# Changing a minibinder's interface with an HTH merR-type protein

The target is a bacterial HTH merR-type domain-containing protein.

Target sequence: MTNIESTKLDHIEQLLICLVSISQKQLERYQNLKIVTQKELLTILQISPNTLKSWEKTGLKRLEPPIEGTRTVYYKMQDVIDYLTP

Starting minibinder: MSKRSRVVALFVEVARELVSNMREEGADERLLRELEEKIDGVERSRDDVARLLEYVRKVREVLEELGRQGGDSLSERIFMRVISELEEVLSS

Structure prediction before any mutation:
Amino acid sequence: MTNIESTKLDHIEQLLICLVSISQKQLERYQNLKIVTQKELLTILQISPNTLKSWEKTGLKRLEPPIEGTRTVYYKMQDVIDYLTP
Amino acid sequence: MSKRSRVVALFVEVARELVSNMREEGADERLLRELEEKIDGVERSRDDVARLLEYVRKVREVLEELGRQGGDSLSERIFMRVISELEEVLSS
């Protein structure tokens, strides 16, 4: 198995594990959140920080801090949903 | 277990959960039974890439028909992404 095939299978597995871990009702509830911190997103999706970093490398958009003086990374939930459902 | 076999097992598990949720929500029982048959085909075909791809495409087709009749949950949309990516890997 090539590294490219292995990387693509890893991404598929990440998506499937996310779906196993989240009930449909919980996922729909989180859809209504507008903006979340990175920590909140990791908890919502039940993924590792390395998984999230990998998604950022493949198109997940992050928000630059909109509030001066903070270093917290934020995500717009619609961008997360768009990444998961293109 | 190989990575592909693990992915197929997870695919089948998620697909069966989606069927259960759609049945609970009142989706067309004939289409749900057809979907279950195609999911069984995926499970049986994990060692044969060509057959696996064939059944994954059949799962997509039934899910698309169910989506046209109503009910397009976020989980179903994410699973459609999974199908697309799996088709791409299997056809390469």

Nothing here has been measured: every structure and every effect on binding is a model's prediction.

## Helix 4 and its partners

For the L74S, E85Y variant, we'd expect weaker binding than for the reference, the best design so far and for now the starting one. Binder L74 rests against target L27, Q31 and I81, while binder E85 hydrogen-bonds to target H11. The variant cannot be placed reliably, so either lost nonpolar bulk or a lost hydrogen bond could be responsible.

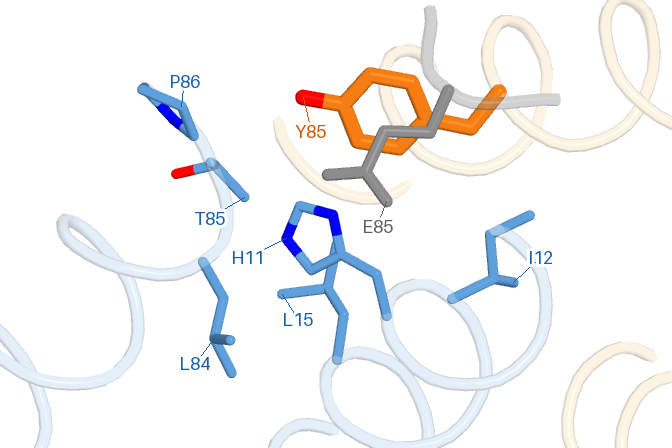
E85Y near target H11, I12 and L15, with the old side chain gray, the new one orange and target residues blue. These views use one predicted model apiece and draw its polar contacts as dashes; a bond that most other predictions lack is treated as absent in the text.

If the binder is given R6Y, R81I and E88Y, it is predicted to bind far worse. These changes remove salt bridges to target E13 and K8, along with the arginine that hydrogen-bonds to the backbone of target Y83. No dependable arrangement emerges, suggesting that these polar links collectively help position the binder.

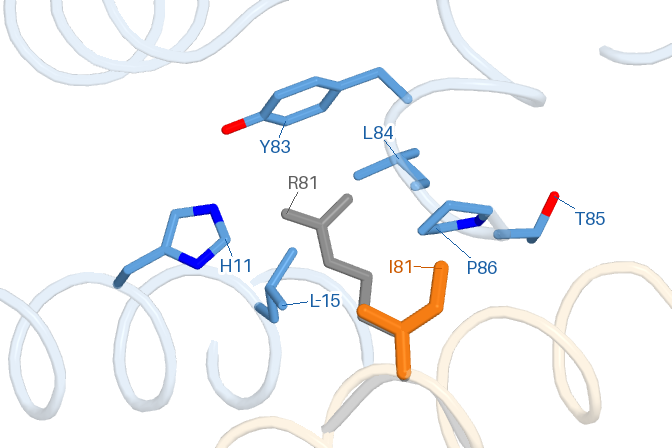
R81I, laid onto the earlier design's pose, near target L15, Y83 and P86.

With E25K, L74S and E88D, the predicted verdict is destabilizing for binding. Binder K25 gains a salt bridge to target E28, and binder S74 hydrogen-bonds to target Q31 but leaves target I81. The shorter binder D88 loses its bridge to target K8. The new polar contacts apparently do not repay the losses.

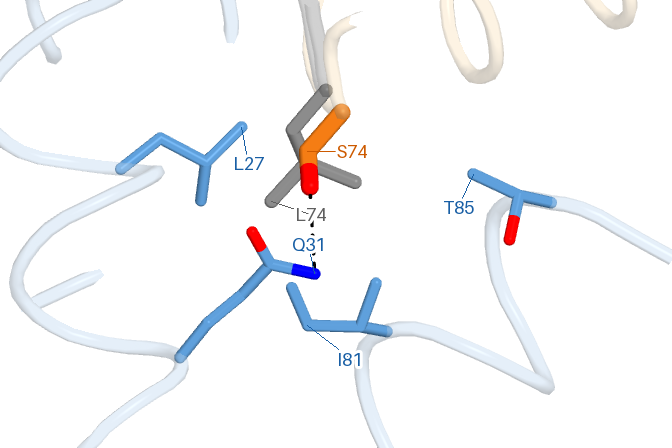
L74S beside target L27, Q31 and I81.

For V82F, E85M and V89Y together, we'd expect much weaker binding than the reference's. The original side chains fit along target K8, L9, H11, I12, L15 and L16. Aromatic rings may crowd spaces that suit valine, and methionine gives up glutamate's polar tip, though the variant's geometry is uncertain.

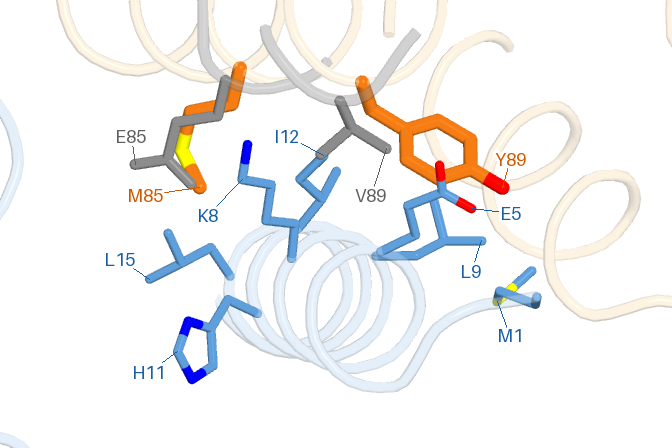
E85M and V89Y near target K8, L9, H11 and I12.

Given R77Q and F79V, the binder is expected to bind far worse. Binder R77 leans on target T85, and binder F79 covers target L16 and L19. Valine probably cannot span both leucines as the ring does, but there is no trustworthy complex to confirm this.

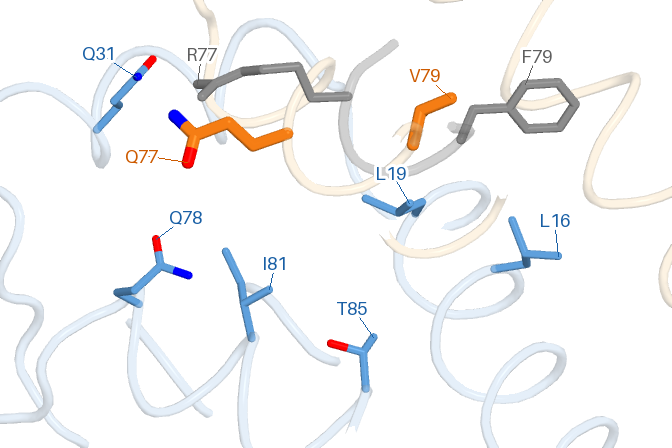
R77Q and F79V near target L16, L19 and T85.

The changes R81Q and E88I are predicted to destabilize binding. Glutamine has less reach than arginine toward the backbone of target Y83, and isoleucine cannot pair with the charge of target K8. Where the new side chains settle is unresolved.

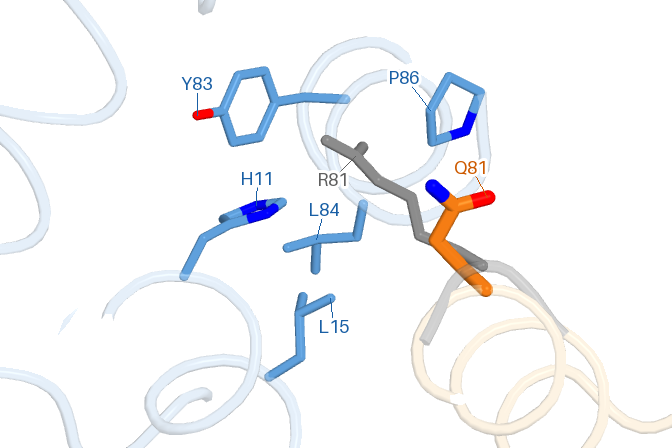
R81Q beside target L15, Y83 and P86.

## The nonpolar core and its rim

For the R4V, E25D, I78E variant, we'd expect binding to be far weaker. Binder R4 and E25 only graze the target, whereas binder I78 nestles against target L19 and L84. Putting a charge beside two leucines is the likeliest problem, although that change is not isolated and the modelled placement is unreliable.

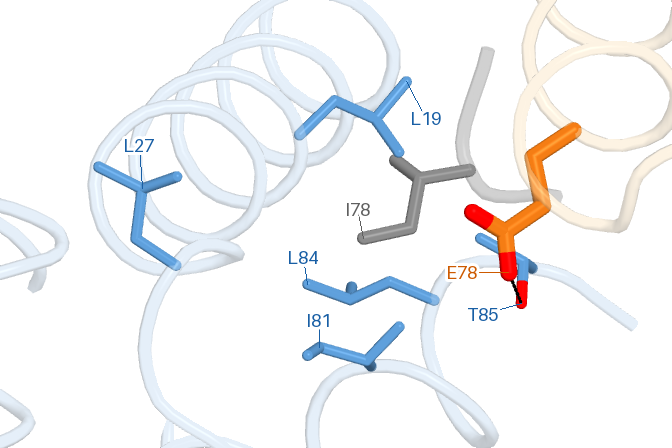
I78E near target L19 and L84.

If the binder receives V7M, S75V and L86F, it is predicted to bind worse. Binder V7 and L86 both meet target I12, and binder S75 lies at the fringe of target L19, Q24 and L27. All three side chains grow and no clear arrangement results, so crowding is plausible.

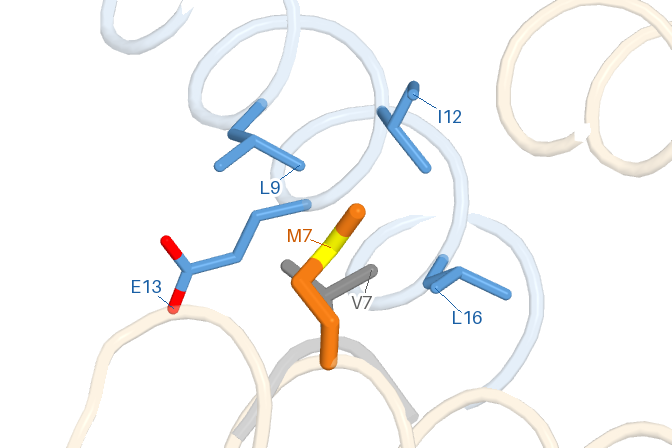
V7M beside target L9, I12 and E13.

For V14L with I78V, the computed verdict is destabilizing for binding. Both original residues touch target L19. The variant's contacts are uncertain, but adding a carbon at one position and removing one at the other may spoil the fit despite keeping both nonpolar.

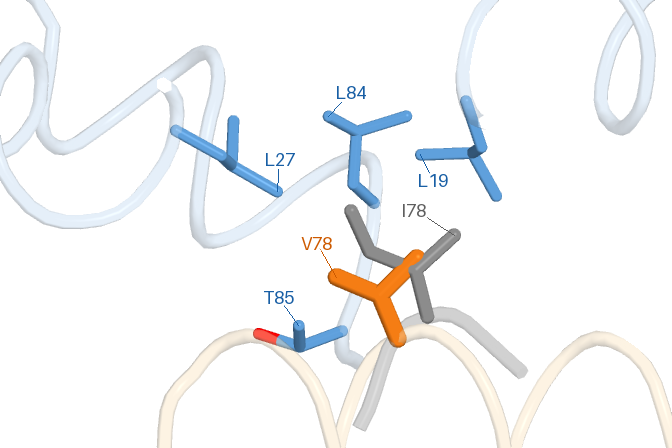
I78V near target L19 and L84.

For L74R with R77Q, we'd expect weaker binding than the reference's. Binder R74 trades leucine's packing for a salt bridge to target D82. Binder Q77 lets go of target T85, and binder I78 slips off target L84. An added charge pair seems poor compensation for this lost packing.

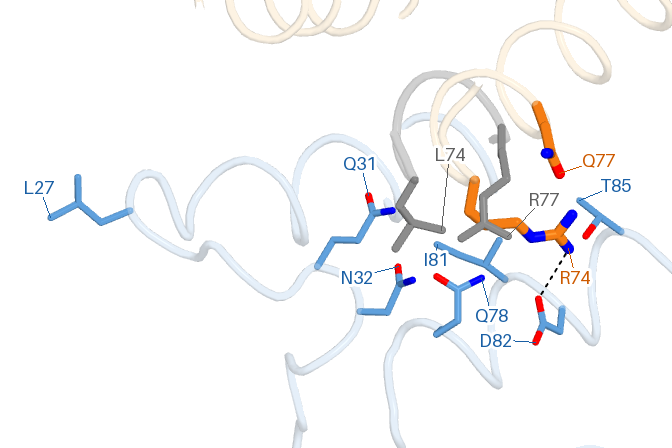
L74R and R77Q near target L27, I81, D82 and T85.

Given E13L, R77Y and I78L, the binder is expected to bind worse. Binder E13 only brushes target V20, while binder R77 and I78 engage target T85, L84 and L19. Leucine branches differently from isoleucine, which might matter here, but without a reliable structure the cause stays open.

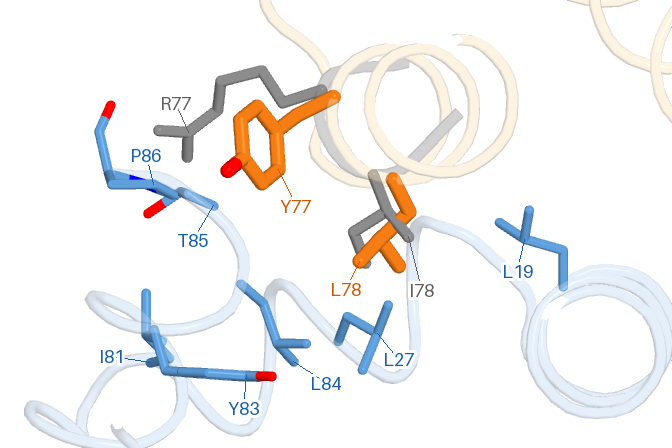
I78L and R77Y near target L19, L84 and T85.

## Helix 1 and the region around target Q24

The changes L18M and S75A are predicted to stabilize binding. Binder M18 just reaches target Q24, where leucine made no lasting contact, and binder A75 settles against the same glutamine. Target Q24 also gains contact with binder E17 and a backbone hydrogen bond with binder V14, while binder E24 pairs with target K25. Binder V7 and S73 lose some packing, so a small overall shift may explain the gain. Both changes carry forward into the new reference.

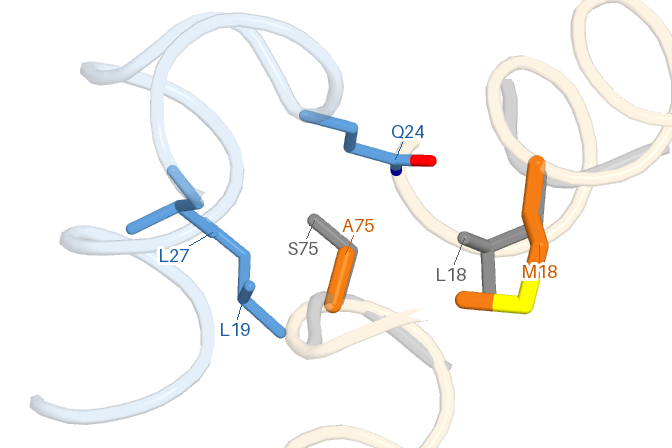
S75A and L18M near target L19, Q24 and L27.

For the V14Q, E17Q variant, we'd expect binding to be weaker than this new reference's. Binder Q14 keeps target L16 and L19 and adds target V20, but binder positions 14, 17 and 21 all lose links to target Q24. Loosening that cluster may be the cost.

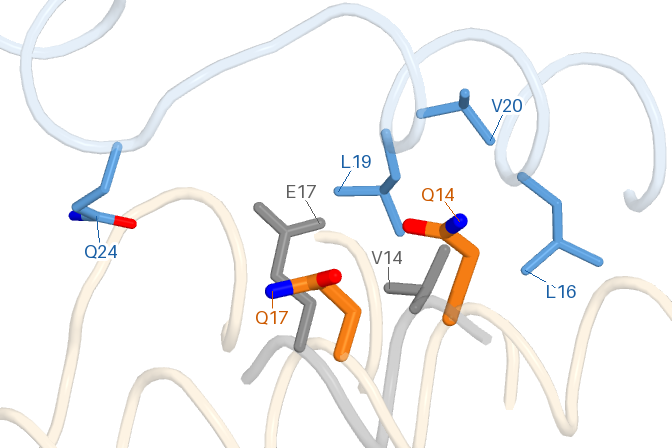
V14Q and E17Q near target L16, L19, V20 and Q24.

If the binder is given V7I and E17S, it is predicted to bind worse. Binder position 7 moves from target E13 to target L9 and I12, and the short binder S17 loses target Q24. Hydrogen bonds from binder K3 and V14 also disappear, perhaps outweighing the added nonpolar contact.

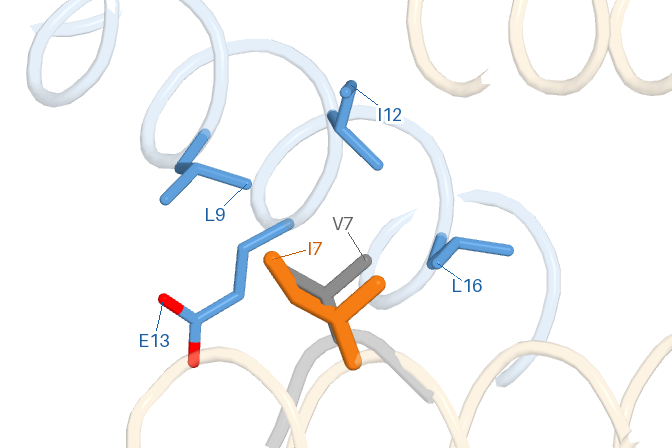
V7I beside target L9, I12 and E13.

## Charged edges and neighboring packing

With K3E and R81M, the predicted verdict is strongly destabilizing for binding. Binder K3 pairs with target D10, so glutamate there probably brings repulsion. Methionine cannot replace arginine's hydrogen bond to the backbone of target Y83. The model finds no convincing way to seat this variant.

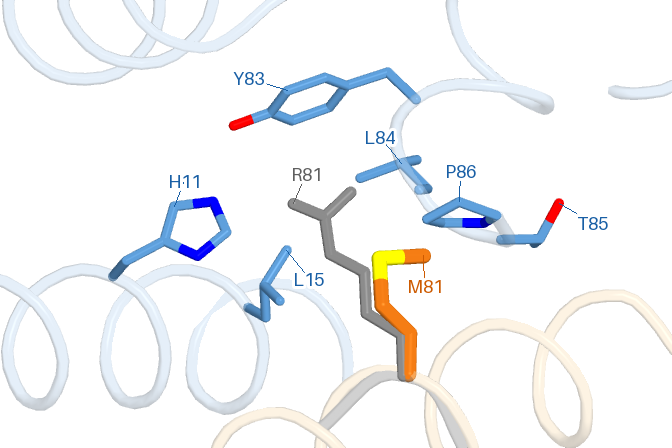
R81M, laid onto the earlier design's pose, near target Y83, L84 and P86.

For E85Y with E88D, we'd expect weaker binding than the reference's. Binder Y85 spreads over target H11, I12 and L15 but loses the hydrogen bond to the histidine. Binder D88 again falls short of target K8, suggesting that length matters as well as charge.

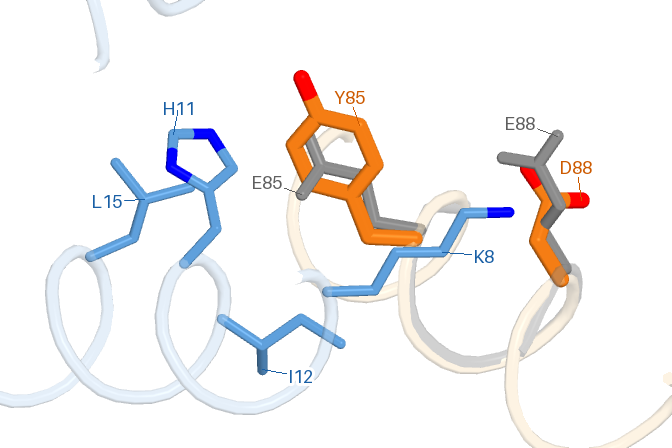
E85Y and E88D near target K8, H11, I12 and L15.

Given M18L and L74Y, the binder is expected to bind far worse. The first change removes the methionine that skims target Q24. The second puts a bulky ring where leucine fits against target L27, Q31 and I81. A clash is plausible, but the placement is uncertain and the reversion may contribute.

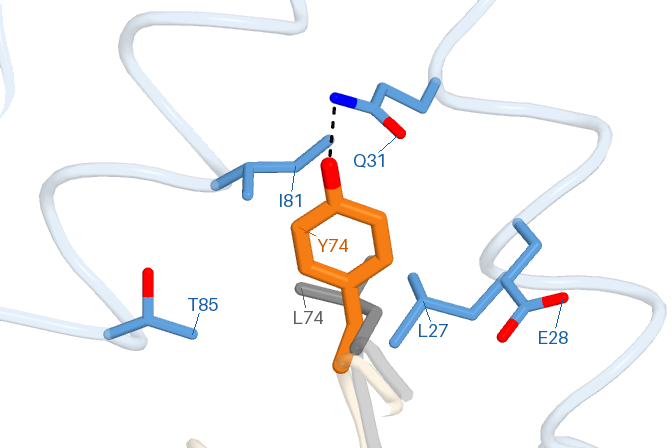
L74Y near target L27, E28, Q31 and I81.

The changes L10M, R77L and I78M are computed to destabilize binding. All three positions keep their target partners, so their own contacts do not explain the result. Elsewhere, binder L74 loses a backbone hydrogen bond with target E28 and binder E13 leaves target V20, hinting at an altered fit.

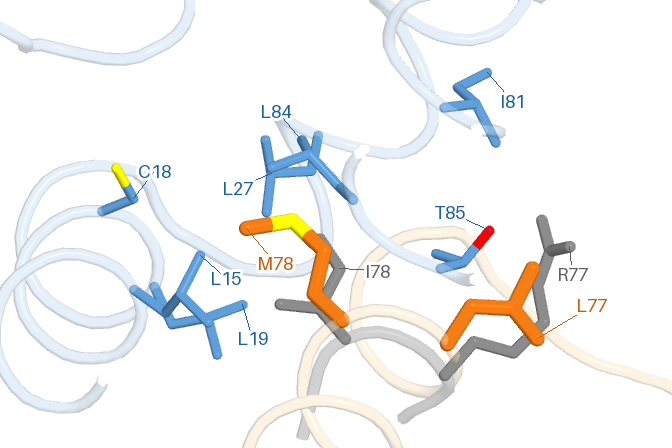
I78M and R77L near target L19, L84 and T85.

## The middle of helix 1

For the E13K, V14Q, S20A variant, we'd expect binding to be far stronger than the reference's. Binder K13 stays on target V20, binder Q14 retains only target L19, and binder A20 makes no lasting contact. Target Q24 loses binder positions 14, 17 and 75 but gains packing from binder N21 and a hydrogen bond from binder E25. These exchanges do not readily explain so large a gain. Lysine may suit a target helix bearing several acidic residues, and alanine may steady the binder's helix. V14Q also appears in a variant predicted to be weaker, so it cannot be assumed helpful alone. All three changes are kept.

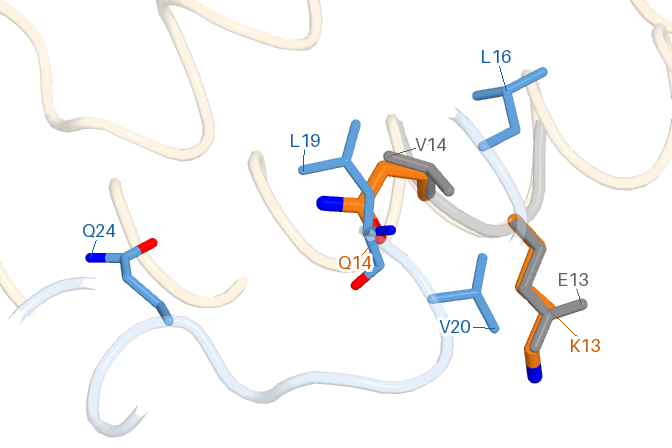
V14Q and E13K near target L16, L19, V20 and Q24.

## What this target wants from a binder

The best design overall carries E13K, V14Q, L18M, S20A and S75A, and is predicted to bind far better than the start.

Final sequence: MSKRSRVVALFVKQAREMVANMREEGADERLLRELEEKIDGVERSRDDVARLLEYVRKVREVLEELGRQGGDSLAERIFMRVISELEEVLSS

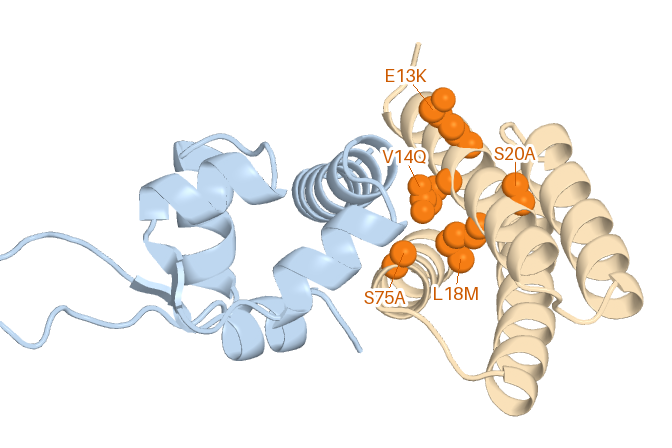
The final complex, with the target pale blue, the binder pale orange and side chains that differ from the start as orange spheres.

The predictions favor a closely fitted nonpolar core. Binder L10, L74, I78, F79, V82, L86 and V89 cover a strip that includes target L9, I12, L15, L16, L19, L27, I81 and L84. Every variant altering these binder positions is predicted to lose ground, though each carries several changes.

Around that core, they favor polar side chains with suitable charge and reach: binder K3 and R6 opposite target D10 and E13, binder E85 and E88 opposite target H11 and K8, and binder R81 at the backbone of target Y83 and T85. Room for improvement appears near target V20 and Q24, where the favored combinations include alanines at binder positions 20 and 75 and leave binder N21 and E25 hydrogen-bonded to that glutamine.

The predictions argue against adding charges or bulky rings to the core, shortening or reversing salt-bridge partners, and trading established packing for a new polar contact.